# A minibinder against a Streptomyces DUF4232 domain-containing protein

Target, the DUF4232 domain-containing protein: MPPLGAVVTTGVVDTAMGRRATVLELKNCGTRPYDVNGYPRIGALDANREALELTVTHDHPYTDAGRDQGPKPLTIMPGQSVKSVLNWNNRVTSFDPVTEGAYLVVTPRDGETPQTLPFRLDIGTSGELDVTAWARDLLG

Starting binder: DVKLEIDWEEVLEIYKAKNTEGKRYELHKKRFKLKGEVFIGYELFSVDGDDRYNVAYAEDYDDIVRYMRRKLGINSWELV

Predicted starting complex, target first:
């Protein structure tokens, strides 16, 4: 599929004990304005491209800069970017298999084609992933 | 860029272990401070020469031990 719109990339994953954080960047690589309002939809696949069961939240920030600023309408002009923060934990609390993600599946806005990115997602036994709304600049 | 700012960490105990295939692991009991709060937890590493790769974390000893036995085939470990 030709990418005439916005492209998702991931930043460096920062870690502390079991805690993980990274920035999703949505850059408008097209020639027309690209509108977003709210949260990217995040899925994950394992190494066999089988979907993981994720529990997505928006209220569990590990960093001040990664606090959710809430949905707001944003227009991304060509060459501009907006950001979302992903937070998760690789904590194990049960006998159940720790399902490790090998890909993120990101839908930037409703109705868009998902983008699948290679990405190690060591999501622990909880399957919980915290996702912030798109924002122009992170807090902090 | 987001950063998980850890103020300090201290390794309290280190255990060495192998799974049933001889693959080496270390379990580190640590105390650490993150954003004004102090935690105690266990980091499990797979060991390859001098490299250590975090494979799991738990706050309860029973949780990490159960994981080691059931998921990794680690049936014993030795305090260093």
């Amino acid at each position: 599929m030709p990418p005439l719109g916005a492209v998702v990339t991931t930043g460096v994953v920062d870690t502390a004990m079991g805690r993980r954080a990274t920035v999703l960047e949505l850059k408008n690589c097209g020639t027309r304005p690209y509108d977003v309002n709210g949260y990217p939809r995040i899925g994950a696949l394992d190494a066999n491209r089988e979907a993981l069961e994720l529990t997505v939240t928006h209220d569990h920030p590990y960093t001040d800069a990664g606090r959710d600023q809430g949905p707001k309408p944003l227009t991304i002009m060509p060459g501009q970017s907006v950001k979302s923060v992903l937070n998760w934990n690789n904590r194990v609390t049960s006998f159940d298999p720790v399902t490790e993600g090998a890909y993120l599946v990101v839908t930037p806005r409703d109705g868009e084609t998902p983008q699948t990115l290679p990405f190690r997602l060591d999501i622990g036994t909880s399957g919980e992933l915290d996702v912030t709304a798109w924002a122009r600049d992170l807090l902090g | 860029d987001v950063k998980l700012e850890i103020d300090w960490e201290e390794v309290l105990e280190i255990y060495k272990a192998k799974n049933t295939e001889g693959k080496r692991y270390e379990l580190h009991k640590k105390r650490f401070k993150l954003k004004g709060e102090v935690f105690i937890g266990y980091e499990l590493f797979s060991v390859d020469g001098d490299d250590r790769y975090n494979v799991a974390y738990a706050e309860d000893y029973d949780d990490i031990v159960r994981y080691m036995r059931r998921k990794l085939g680690i049936n014993s470990w030795e305090l260093v």

All structures and effects on binding described here are computed, and none has been measured.

## The binder's sheet and helix

The first variant, K30T+K35P+Y57L, is predicted to bind much less tightly than its parent, the starting binder. In the parent, strand residue K30 rests against the target's M17, and loop residue K35 forms a salt bridge with the target's D64. Y57, on the fourth strand, lies against the target's M17, G18 and R91 and pairs its backbone with V92. The variant cannot be placed reliably on the target. Losing a charge pair and an aromatic ring could each matter, but the effects cannot be separated.

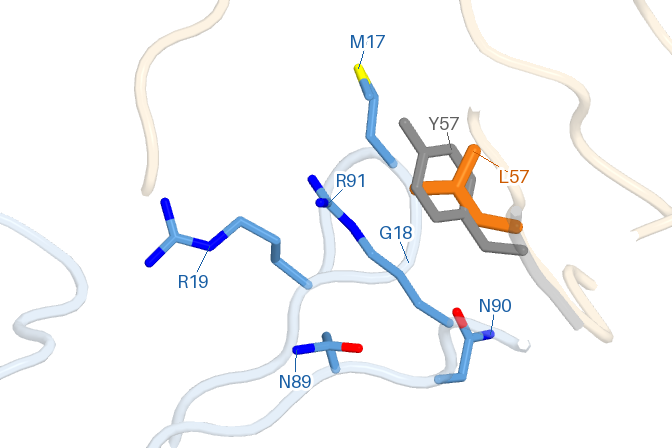
Y57L near the target's M17, G18 and R91, with the old side chain gray, the new one orange and target residues blue. Each close-up shows one of several predicted models, with close polar atoms joined by dashes; only those that persist from model to model count as bonds in the text.

The modelled interface after R70K is plausibly as stable as before. This helix position leans on the target's F95 with either side chain, presumably because both offer a long aliphatic stem. The parent is retained.

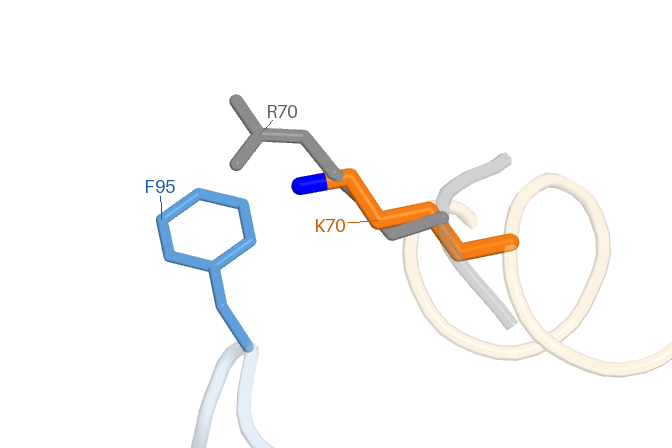
R70K beside the target's F95.

The A56N variant is expected to show weaker binding than the parent. On the fourth strand, asparagine keeps alanine's contact with the target's V92 and adds a hydrogen bond to the backbone of N90, while the binder's K71 loses the target's P97. The new bond may not repay the cost of putting a larger, polar group beside valine.

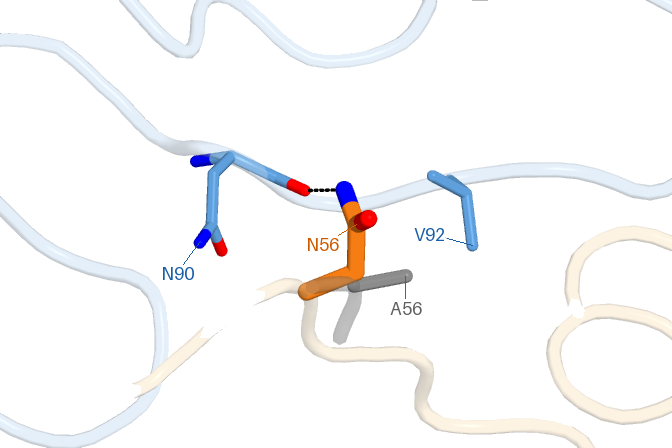
A56N with the target's N90 and V92.

For D63R, the predicted verdict on binding is much worse. The binder's D63 sits in the helix against the target's T93, and with arginine there the model finds no dependable binding mode. The site may lack room for the longer side chain, or the positive charge may be unwelcome near the target's R91.

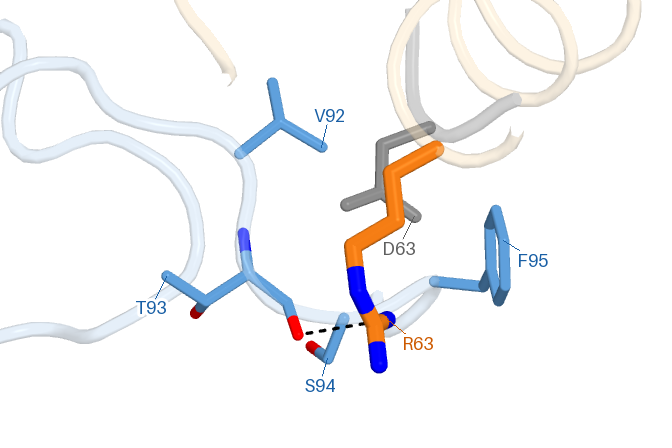
D63R alongside the target's V92 to F95.

## Around the target's M17 and V92

Taken alone, E43K may well bind less tightly than the parent, by prediction. E43, on the binder's third strand, is among the side chains gathered around the target's M17. With lysine, the placement of the binder becomes uncertain. Charge reversal is a possible cause, since M17 lies close in sequence to the target's R19 and R20.

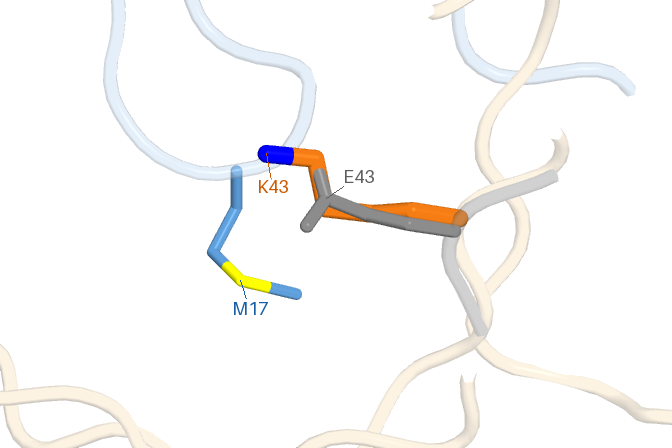
E43K next to the target's M17.

After I6E, the computed interface is plausibly less stable. Isoleucine in the binder's N-terminal loop gives the target's M17 a hydrophobic partner, whereas glutamate only grazes A16 and M17. The binder's A56 and Y67 also lose contact with the target's V92 and V98, respectively. A carboxylate probably suits this nonpolar spot poorly.

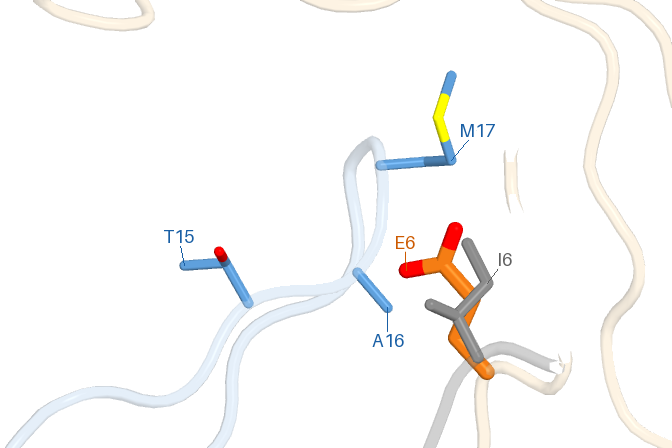
I6E near the target's T15, A16 and M17.

A58P is predicted to show far weaker binding than the parent. The alanine only brushes the target's V92, yet the proline variant has no reliable docked arrangement. The likely reason is the backbone: proline lacks an amide hydrogen and fits strands badly, and it directly follows the binder's Y57, which pairs with V92.

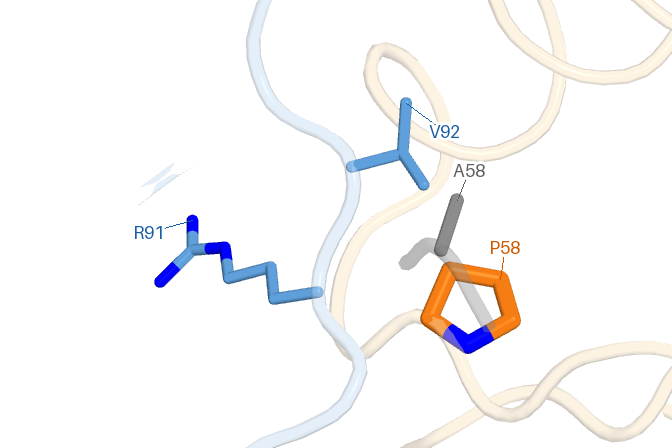
A58P beside the target's R91 and V92.

## The helix and the target's V92 to V98

With K71R, the computed binding verdict is steady. Arginine keeps this helix position against the target's P97 and adds a hydrogen bond to the backbone of F95. The bond brings no evident benefit, perhaps because water competes for it, and the change is not carried forward.

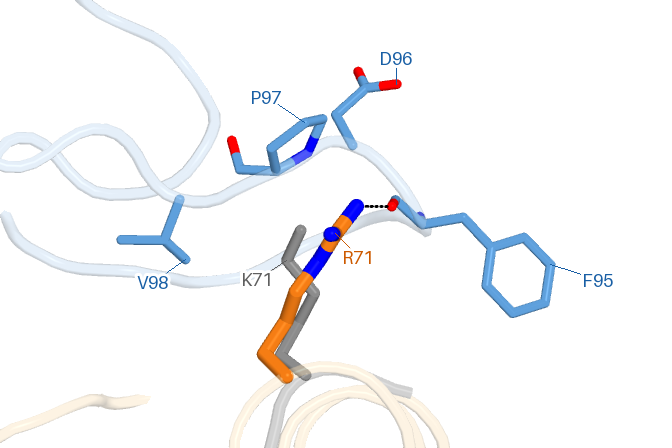
K71R with the target's F95 to V98.

On its own, Y67Q is expected to bind much less tightly than the parent. The tyrosine extends from the binder's helix onto the target's V92 and V98, and with glutamine no trustworthy complex emerges. A flexible amide probably cannot replace a broad ring against these valines.

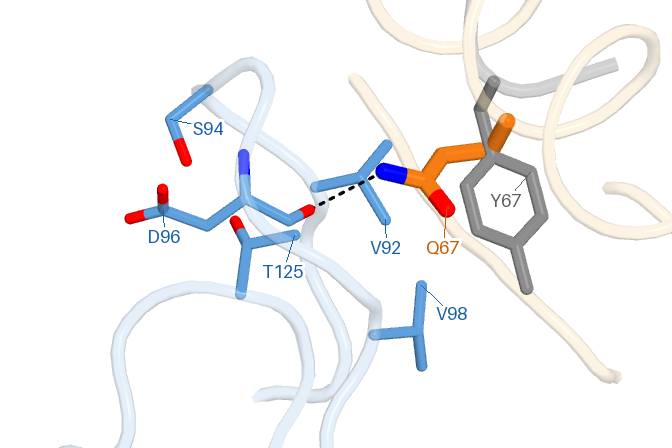
Y67Q near the target's V92, S94, D96 and V98.

The predicted interface after R70Q is about as stable as before. Glutamine still rests on the target's F95, although the binder's A56 and K71 lose their contacts with the target's V92 and P97. Since arginine, lysine and glutamine fare alike, position 70 seems not to need a charge. The starting binder remains the parent.

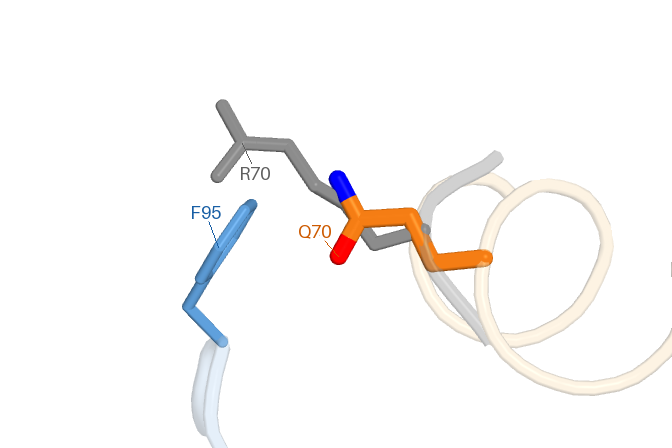
R70Q against the target's F95.

## The binder's loops and strands along the target's D14 to R20

The K3L+L4F+E59L variant will presumably show weaker binding than the parent in the model. All three changes lie in loops. K3 hardly reaches the target, whereas L3 contacts its D14, A21, T22, T63 and A65 and makes backbone hydrogen bonds to D14 and D64. F4 keeps leucine's contacts. However, the binder's V2 leaves the target's A21, T22 and V23, and L59 touches the target's R91 without glutamate's salt bridge. The gains at position 3 may come at the expense of V2, but no single change can be blamed.

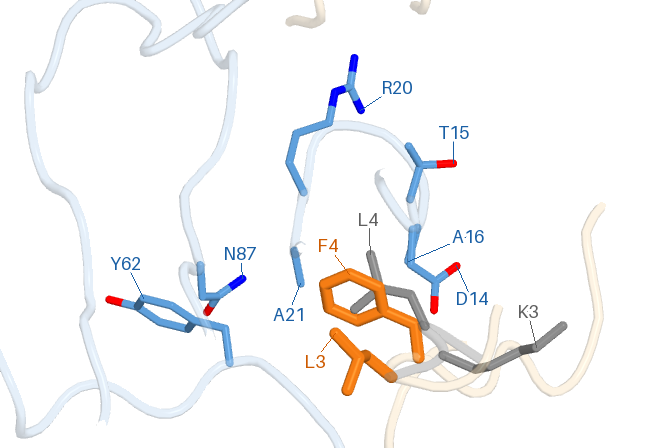
L4F and K3L near the target's D14, A16, R20, A21 and Y62.

For N54D, the predicted binding verdict is improved. On the fourth strand, asparagine hydrogen-bonds to the target's R20 and N90, while aspartate forms a salt bridge with R20. Elsewhere, the binder's F32 gains contact with the target's R19 and its E43 hydrogen-bonds to the backbone of M17, though A56 loses the target's V92. A side chain of nearly the same shape now complements arginine's charge, which probably explains the gain. This variant becomes the parent.

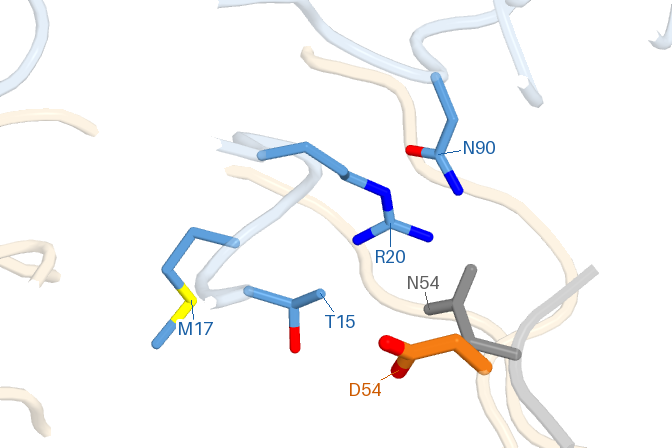
N54D with the target's R20 and N90.

Taken alone, E9H is predicted to bind about as tightly as the new parent. Both side chains reach from the binder's first strand to the target's M17, so this contact appears not to depend on a negative charge. E9 stays.

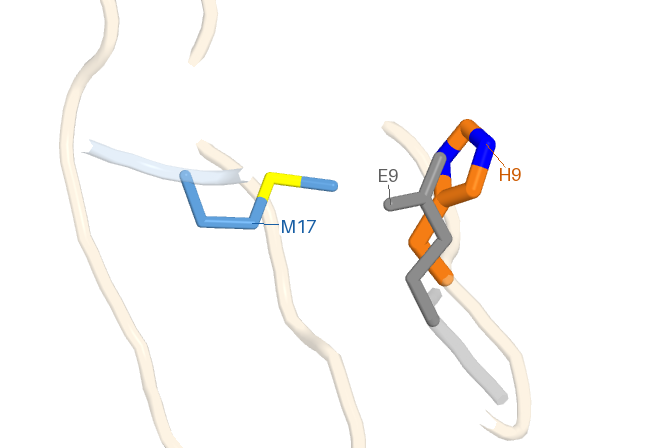
E9H beside the target's M17.

After E43D+Y57F+A58R, the modelled interface is plausibly far less stable, and the binder has no well-defined position. In the parent, E43 touches the target's M17 and hydrogen-bonds to its backbone, Y57 spans the target's M17, G18 and R91, and A58 skims R91 and V92. The variant shortens the acid, removes a hydroxyl and puts a positive charge near R91. Any of these could contribute.

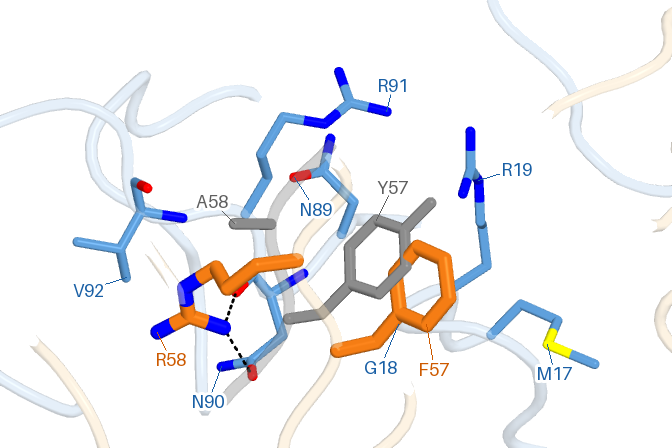
Y57F and A58R near the target's M17, G18, R91 and V92.

D54S is expected to show weaker binding than the parent. Serine hydrogen-bonds to the target's R20 in place of the salt bridge. The F32 contact and E43 hydrogen bond that arrived with aspartate disappear, although the binder's I6 gains contact with the target's M17. Both neutral residues tried at position 54 fare worse than aspartate, suggesting that its charge matters. D54 stays.

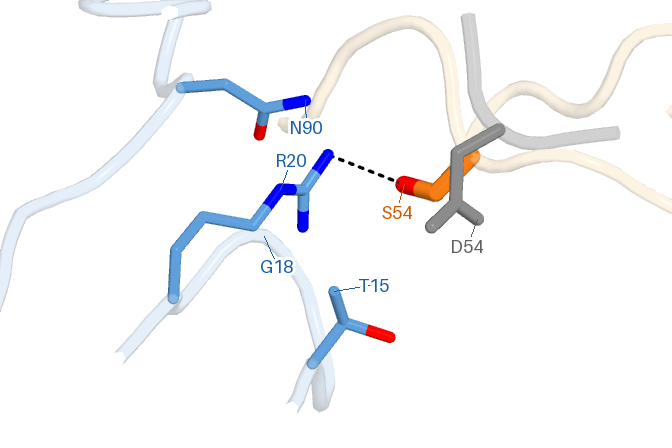
D54S with the target's R20 and N90.

## Around the target's R19 and Y62

With L34F, the computed verdict on binding is better. Leucine on the binder's second strand lies against the target's R19, and phenylalanine keeps that contact while also reaching Y62. The larger ring plausibly fills the space between the arginine and the tyrosine. The change joins N54D in the parent.

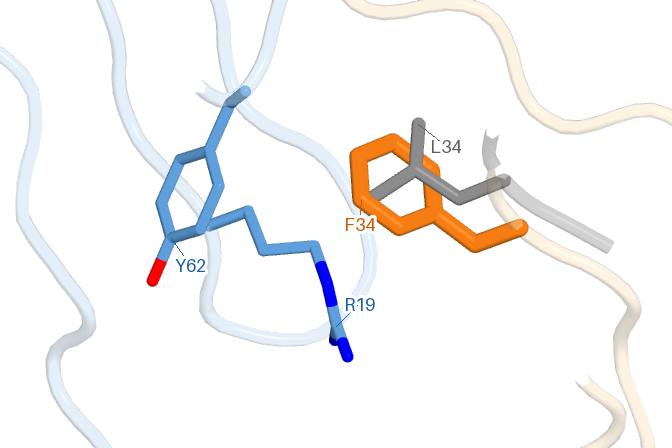
L34F with the target's R19 and Y62.

Added alone, L4I may well bind more tightly than the parent, according to the prediction. This loop residue keeps its backbone hydrogen bond to the target's D14 and its contacts with T15, A16, R19, R20 and A21, but no longer nestles against D14 or Y62. The contacts do not explain the gain, though isoleucine's branching may favor an extended backbone. L4I is carried forward.

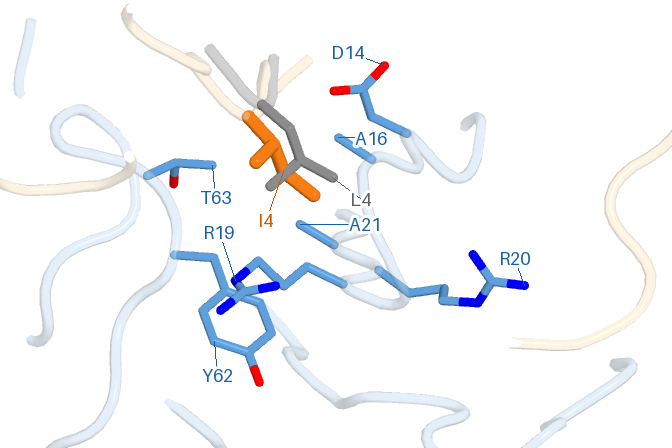
L4I among the target's D14, A16, R19, R20, A21 and Y62.

The predicted interface after V11I+F32D+R66E is plausibly more stable. On the second strand, D32 keeps phenylalanine's contact with the target's M17 and turns the contact with R19 into a salt bridge. Strand position 11 has no lasting target contact before or after, and helix position 66 gives up the target's S94. The binder's K3 gains a salt bridge with the target's D14, and I4 picks up D14 and Y62. Meanwhile, the binder's I6 and E9 let go of M17, and I6 also leaves A16. The new charge pairs are a reasonable explanation, but no change is tested separately. All three are kept.

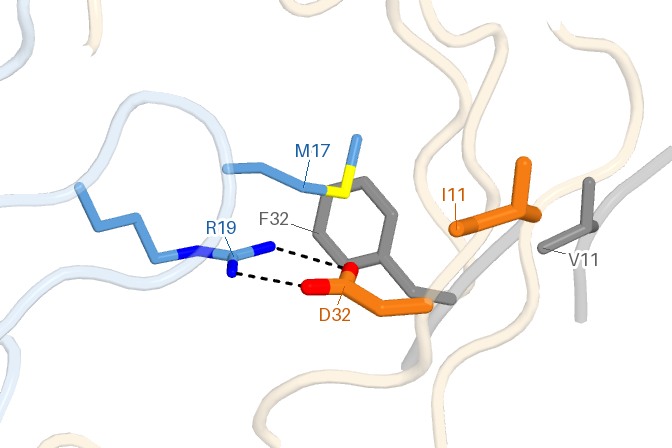
F32D and V11I, shown with the target's M17 and R19.

## What this target wants from a binder

The best design carries L4I+V11I+F32D+L34F+N54D+R66E. Its interface is modelled with confidence, and it is predicted to bind far better than the starting binder.

Final binder: DVKIEIDWEEILEIYKAKNTEGKRYELHKKRDKFKGEVFIGYELFSVDGDDRYDVAYAEDYDDIVEYMRRKLGINSWELV

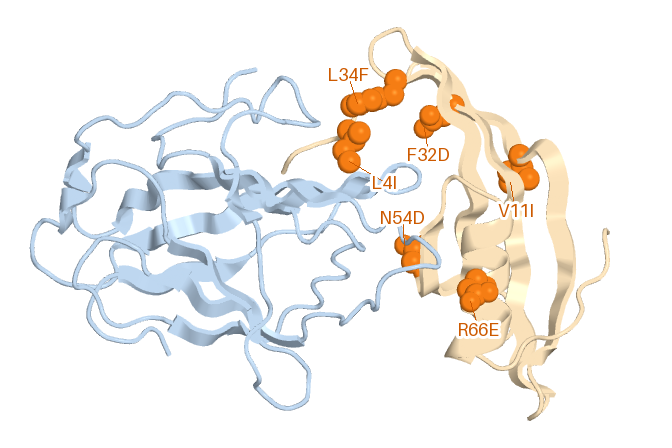
The final complex, with the target pale blue, the binder pale orange and side chains that differ from the start as orange spheres.

The predictions favor acidic side chains facing the target's arginines. The clearest case is the binder's D54 opposite R20. D32 pairs with R19 and E59 with R91, although neither is tested alone. The binder's K3 and K35 supply the opposite charge to the target's D14 and D64.

They also favor well-fitted hydrophobic side chains: isoleucine at binder position 4 along the target's T15 to A21, phenylalanine at 34 against R19 and Y62, and tyrosine at 67 against V92. The binder's V2 covers the target's A21 to V23, while K30, D32, E43 and Y57 surround M17. Backbone hydrogen bonds tie I4 to the target's D14 and Y57 to its V92. Y57 is replaced only alongside other changes, so the need for its side chain remains an inference.

The predictions argue against lysine at binder position 43, arginine at 63, proline at 58, glutamate at 6, asparagine at 56, glutamine at 67 and serine at 54. Positions 9, 70 and 71 tolerate the changes tried without benefiting from them. An extra hydrogen bond or a wider set of contacts does not by itself improve predicted binding to this target.